Side-chain swaps in a minibinder against a HIRAN domain-containing protein

The target was a HIRAN domain-containing protein from Bacteroidota, possibly just one domain of it.

Target sequence: MKTTKRHFLHFDIAGFTYWDGCEVLQELKVGTTLTLVRENDNQFDAYAVAIYFGDHKLGFIPRGENHQISKFLELGHSDLFETRINRLSPEENPENQVGVIVYLKAKTTKVE

Starting binder sequence: GSLDENSPEAQFEAIKKYLSPEFLEKYSDEELKALFEKFMKEKLGGQPKEEKYQKRIAKGFEEYVEEKKKEAQ

Predicted structure:
């Protein structure tokens, strides 16, 4: 089996400088795995998806790009996704400092 | 009785104490509340519950409002 994952979404983290991003920037690297967490009680965006590095909130998936991932997370399908940093540009504008790729993983089929 | 603590109005009141007095004198609360909801939707997507986030958001909000007022000129 040659294909195990596909590119699903590519974006820059929204709000990176307003949360914990600056405090952990030195620990972030291209290839770092991140966690996506739907914010069920978010009054500004019903589809809000927060992005974490460990316990540190880095920001959000941009509002116009979060609908499909949010729906999968709402229904408990977080295991479909692998999320990684693909670009670090700390000297850019706040909206363009951290690039992220989300992969859609193939279903796990036991090789046995 | 009062506003839901997660409502846009409650979130604005939570950051209002970190806005500069000079800034608050320049604009009405009605203007600022409308712009704050827009700012949160466009730039943040999140609800700042800790003081450190509220301070950062207040600073960013002042910059956002000044930028939007220049665009309207």

Every structure and every change in binding described here was predicted by computation, and none was measured.

The first candidate made two swaps in the binder, p.Ser7Leu and p.Gln11Tyr. Ser7, in a loop, had grazed the target's Gln43, while Gln11, in helix 2, had rested against the target's Phe44. The pair was predicted to boost binding, and this design became the incumbent, the one to beat. Both new side chains only brushed Gln43. Elsewhere, binder Leu44 gained a backbone hydrogen bond to target Trp19, while binder Pro8, Lys43 and Lys52 lost contacts. A small shift in how the binder sat may have helped, but neither swap could be credited alone.

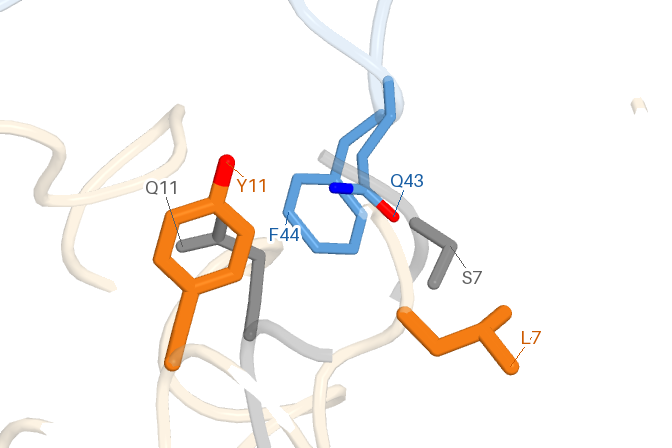
The swaps p.Ser7Leu and p.Gln11Tyr beside target Gln43 and Phe44, with old side chains in gray, new ones in orange and target residues in blue. Here and below, any dashes link polar atoms that lie close in one sampled model; the text follows the consensus of the predictions, so the two can differ.

Next came p.Leu44Ile in binder helix 4, where leucine had lain against target Tyr18 and Trp19. This candidate scored above the incumbent and replaced it. Isoleucine kept both aromatic neighbors and the backbone hydrogen bond to Trp19. Earlier contacts also returned: binder Pro8 met target Phe44, binder Lys43 bonded backbone to backbone with target Gly15, and binder Lys52 paired with target Glu23. Isoleucine branches closer to the backbone than leucine does, a shape that may have seated the helix better against the rings.

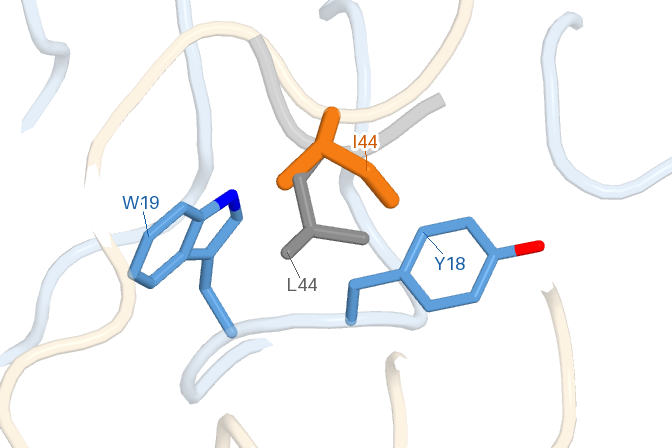
The swap p.Leu44Ile with target Tyr18 and Trp19.

The swap p.Gln47His altered a binder loop residue that had hydrogen-bonded to the backbone of target Asp41 and touched target Asn42 and Phe44. Predicted binding was sharply reduced. Histidine retained only the Phe44 contact, and binder Pro8 came away from that same ring. A rigid imidazole may have been hard to accommodate where flexible glutamine had fitted.

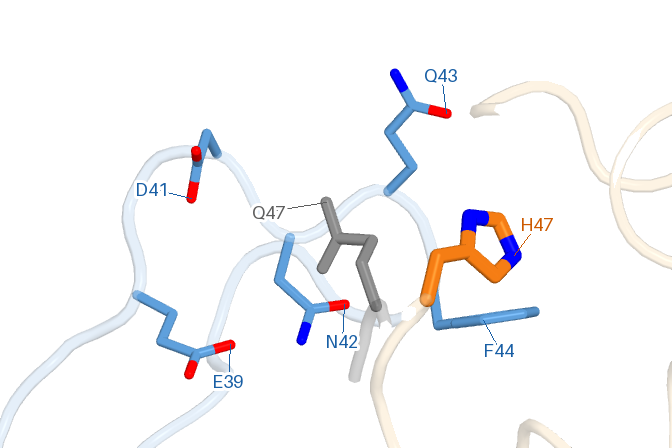
The swap p.Gln47His near target Asp41, Asn42 and Phe44.

In binder helix 5, p.Lys52Arg replaced a lysine that had formed salt bridges with target Asp20 and Glu23. It was predicted to diminish binding, so lysine stayed. Arginine held Asp20 but not Glu23, although binder Lys43 gained a salt bridge to target Glu95. Since the charge was the same, the broad, flat tip of arginine probably suited this acidic pair less well.

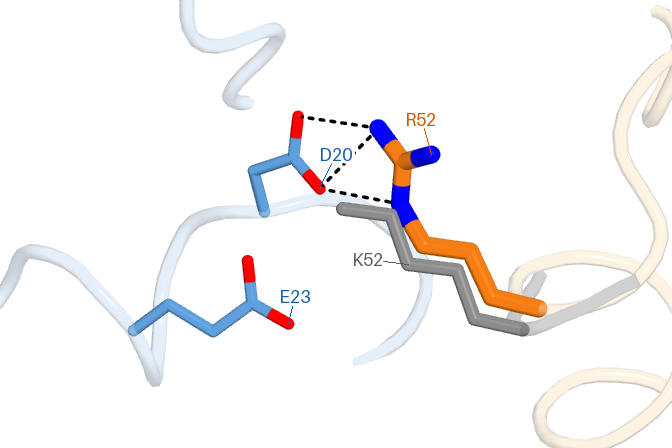
The swap p.Lys52Arg with target Asp20 and Glu23.

Another candidate, p.Gln47Phe, returned to the loop glutamine and its contacts with target Asp41, Asn42 and Phe44. It scored below the incumbent. Phenylalanine leaned on target Gln43 and Phe44, and despite some new contacts elsewhere, binder Lys49 lost its salt bridge to target Asp41 and binder Lys43 its bond to target Gly15. As with histidine, a ring here seemed to unsettle the surrounding interface.

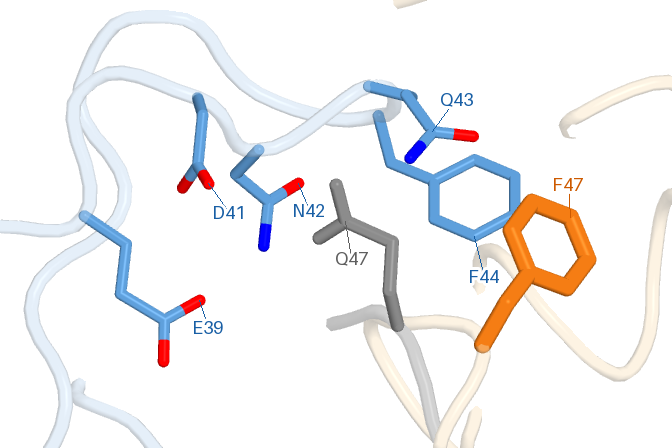
The swap p.Gln47Phe near target Asp41, Asn42, Gln43 and Phe44.

The swaps p.Tyr53Gly and p.Ile57Val arrived together in helix 5. Binder Tyr53 had nestled against target Trp19 and Asp20, hydrogen-bonding to the latter, and binder Ile57 had touched target Tyr18. The combination was predicted to be very damaging. Both smaller residues scarcely reached Tyr18, and binder Ile44 lost its backbone bond to Trp19. Lost packing was a likely cause, and glycine also tends to destabilize helices, but the effects of the two swaps could not be separated.

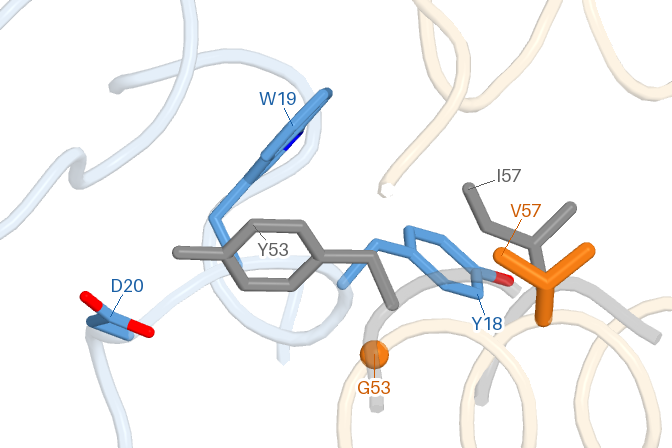
The swaps p.Tyr53Gly and p.Ile57Val with target Tyr18, Trp19 and Asp20.

With p.Gln47Gly, the binder loop shed the side chain that had reached target Asp41, Asn42 and Phe44. Predicted binding was improved, making this the new incumbent. Glycine only skimmed target Trp19 and Phe44, but binder Tyr11 now settled onto Phe44 and binder Lys41 gained a backbone hydrogen bond to target Arg63. Glutamine's bond to Asp41 was evidently dispensable, so its loss alone could not explain the histidine and phenylalanine results. More likely, the loop benefited from less bulk or greater backbone freedom.

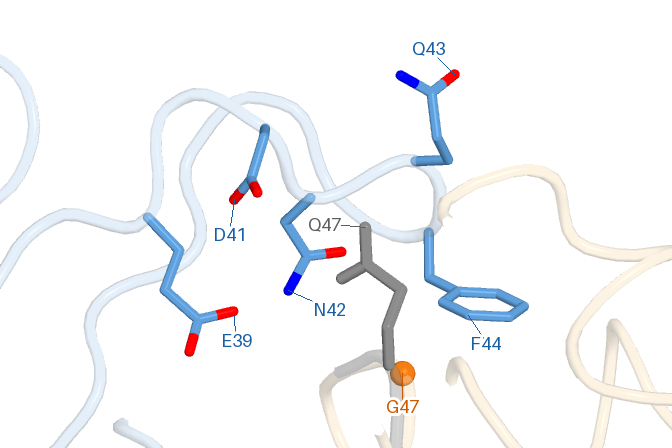
The swap p.Gln47Gly near target Asp41, Asn42 and Phe44.

The following candidate carried p.Lys41Tyr in helix 4, where the binder's lysine had lain along target Phe44 and Arg63. It was predicted to diminish binding and was dropped. Tyrosine preserved the packing and backbone bond with Arg63 but no longer met Phe44. Its stiff, bulky ring may have fitted this spot less comfortably than a slender chain.

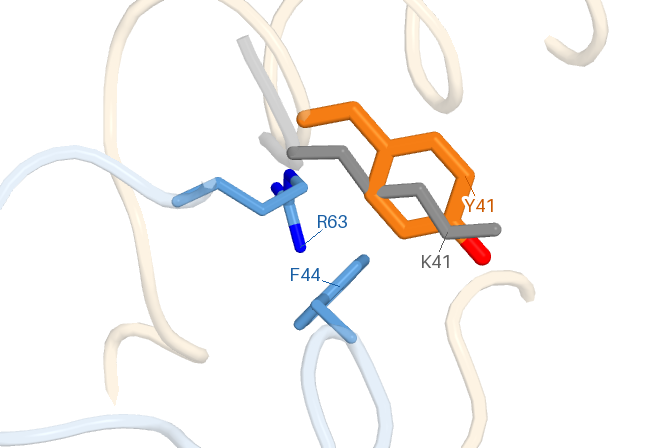
The swap p.Lys41Tyr with target Phe44 and Arg63.

The swap p.Lys41Met replaced the same lysine, beside target Phe44 and Arg63, with an uncharged chain. Predicted binding was essentially unchanged, and the incumbent stood. Methionine touched both target residues but lacked the backbone bond to Arg63. This suggested that neither that bond nor the positive charge was essential.

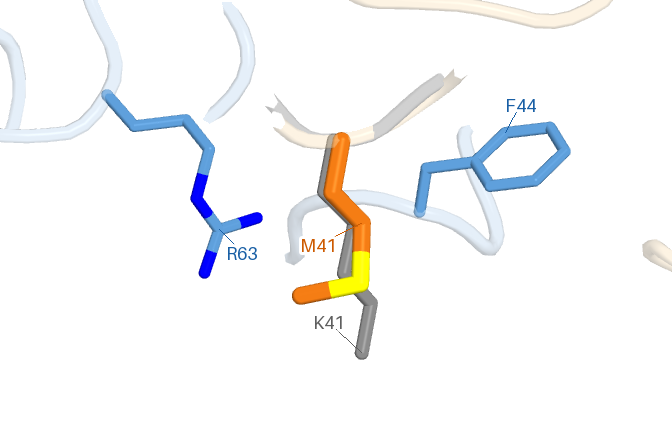
The swap p.Lys41Met with target Phe44 and Arg63.

Back in helix 5, p.Ile57Trp enlarged a binder residue that had rested on target Tyr18. The candidate scored far below the incumbent. Tryptophan contacted target Tyr18 and Trp19 and hydrogen-bonded to the Tyr18 backbone, yet the backbone bonds from binder Lys41 to target Arg63 and from binder Lys43 to target Gly15 disappeared. The large indole may have won its local contacts by displacing helix 4.

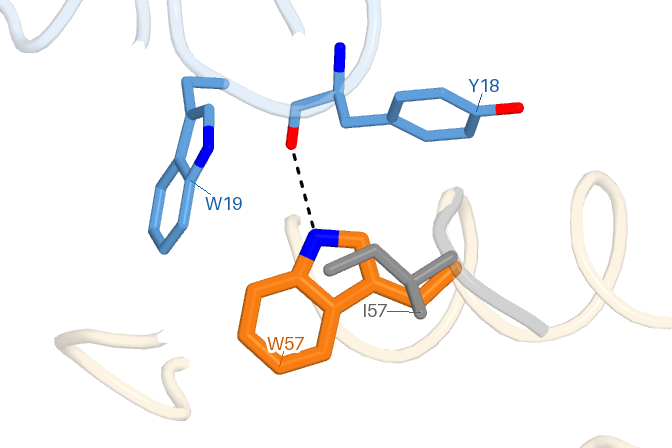
The swap p.Ile57Trp with target Tyr18 and Trp19.

Then p.Gly45Thr added a side chain to a binder loop residue whose backbone had hydrogen-bonded to target Asn42. It was predicted to diminish binding greatly. Threonine lay against target Asp45 and Phe60 instead, while binder Lys41 and Ile44 lost their backbone bonds to the target. Glycine allows tight approaches and backbone angles that branched threonine resists, and this loop probably relied on one or both.

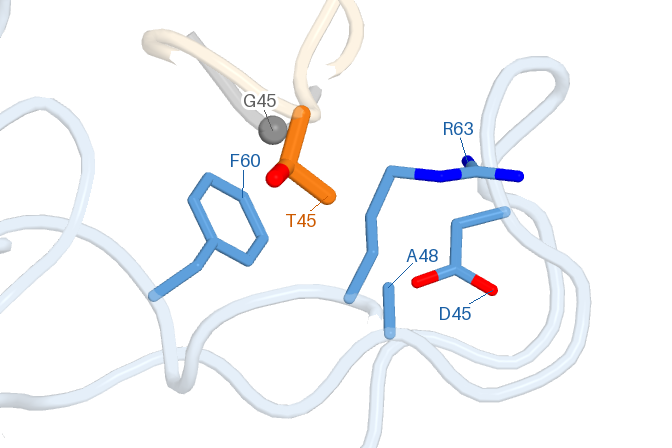
The swap p.Gly45Thr among target Asp45, Ala48, Phe60 and Arg63.

A helix 4 candidate combined p.Phe39Met with the reversion p.Ile44Leu. Binder Phe39 had made only glancing contact with target Tyr18, whereas binder Ile44 had sat against both Tyr18 and Trp19. Predicted binding was much reduced. Methionine made fuller contact with Tyr18, but leucine stopped packing against Trp19, though its backbone bond survived. The result agreed with the earlier preference for isoleucine, but removing phenylalanine could also have contributed.

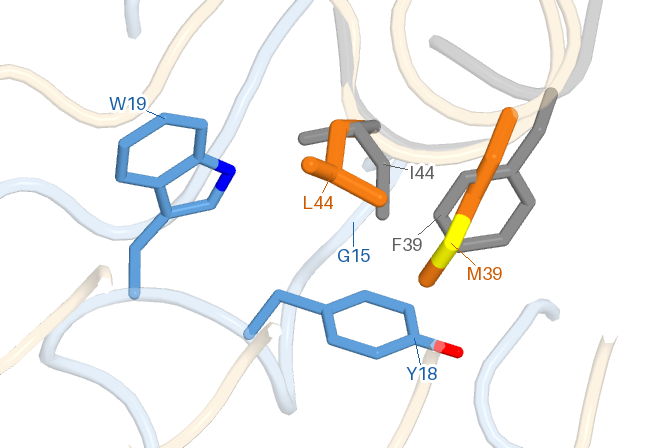
The swaps p.Phe39Met and p.Ile44Leu with target Gly15, Tyr18 and Trp19.

In helix 2, p.Tyr11Leu exchanged the binder tyrosine that had leaned on target Phe44. The swap was predicted to be highly damaging. Leucine still touched Phe44, so the contacts did not explain the drop. One possibility was that an aromatic ring complemented Phe44 in a way that an aliphatic chain could not.

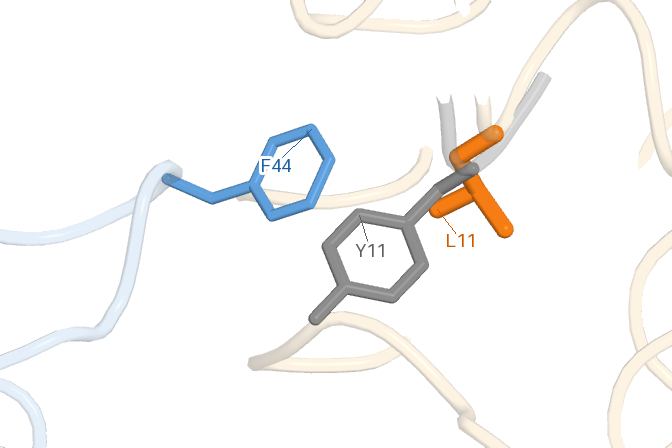
The swap p.Tyr11Leu beside target Phe44.

The swaps p.Glu37Val and p.Lys41Ala were paired in helix 4. Binder Glu37 had just reached target Phe44, and binder Lys41 had contacted both Phe44 and Arg63. The pair was predicted to be tolerated, about level with the incumbent, and was not carried forward. Valine remained at the edge of Phe44, and alanine touched only Arg63. Contact between binder position 41 and Phe44 thus looked optional, pointing to bulk as the likelier trouble with tyrosine there.

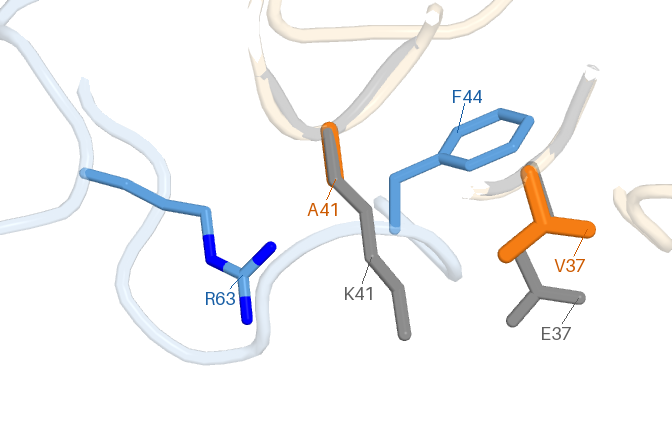
The swaps p.Glu37Val and p.Lys41Ala with target Phe44 and Arg63.

Another candidate joined p.Lys49Gln in the loop to p.Tyr53Arg in helix 5. Binder Lys49 had formed a salt bridge with target Asp41, and binder Tyr53 had engaged target Trp19 and Asp20. It scored far below the incumbent. Glutamine found no lasting partner. Arginine lay against Trp19 and paired with Asp20, but binder Lys52 lost its own bridge to Asp20. The new salt bridge may merely have displaced an existing one, while the tyrosine ring and the link to Asp41 were both given up. Either swap could have driven the decline.

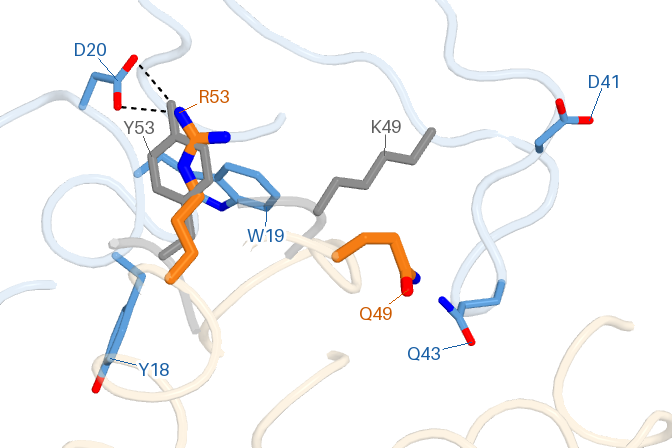
The swaps p.Lys49Gln and p.Tyr53Arg near target Trp19, Asp20 and Asp41.

The swap p.Tyr53Arg was also tried alongside p.Ile44Phe. In the incumbent, Ile44 had touched target Tyr18 and Trp19, and Tyr53 had touched target Trp19 and Asp20. Predicted binding was severely reduced. The binder could not be placed reliably on the target, leaving no new contacts to interpret. Changing both of these neighbors of Trp19 at once may have spoiled the fit around it.

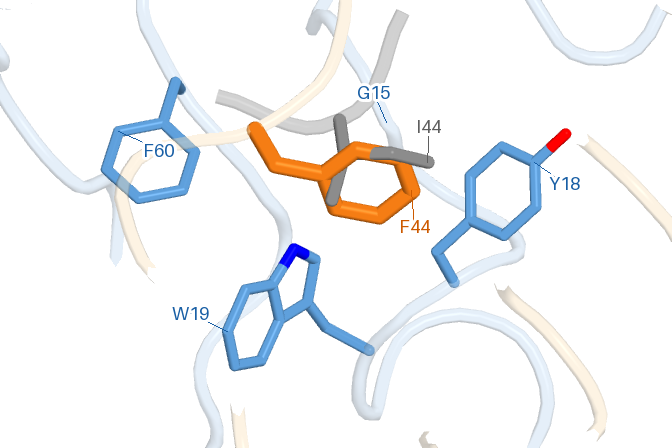
The swap p.Ile44Phe with target Gly15, Tyr18, Trp19 and Phe60.

The best design overall carried p.Ser7Leu, p.Gln11Tyr, p.Leu44Ile and p.Gln47Gly. Its predicted binding was greatly improved over the start, and its interface was modelled with confidence.

Final binder sequence: GSLDENLPEAYFEAIKKYLSPEFLEKYSDEELKALFEKFMKEKIGGGPKEEKYQKRIAKGFEEYVEEKKKEAQ

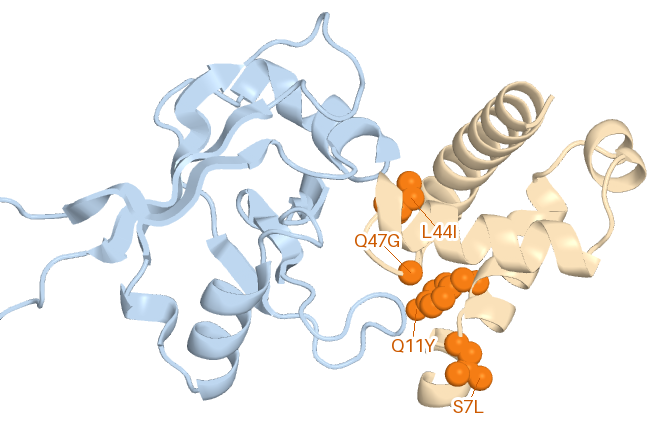
The whole final complex, with the target in pale blue, the binder in pale orange and the side chains that differ from the start as orange spheres.

Taken together, the predictions favored a binder that covered the target's aromatic residues with closely fitting side chains. Around target Tyr18 and Trp19, that meant isoleucine at binder positions 44 and 57 and tyrosine at 53, supported by Arg56, which was never varied. At target Phe44, it meant an aromatic residue at binder position 11, alongside Pro8 and Met40. The favored design also matched the target's acids with lysines, Lys49 facing target Asp41 and Lys52 spanning target Asp20 and Glu23.

In the binder's loop, the predictions preferred glycine at positions 45 and 47, while nearby position 41 accepted slender or small side chains. They disfavored rings at 41 and 47, threonine at 45, tryptophan at 57, leucine at 11 and arginine at 52, as well as every combination that removed Tyr53. Added bulk, even when it made new contacts, tended to come at the expense of the backbone hydrogen bonds and salt bridges already in place.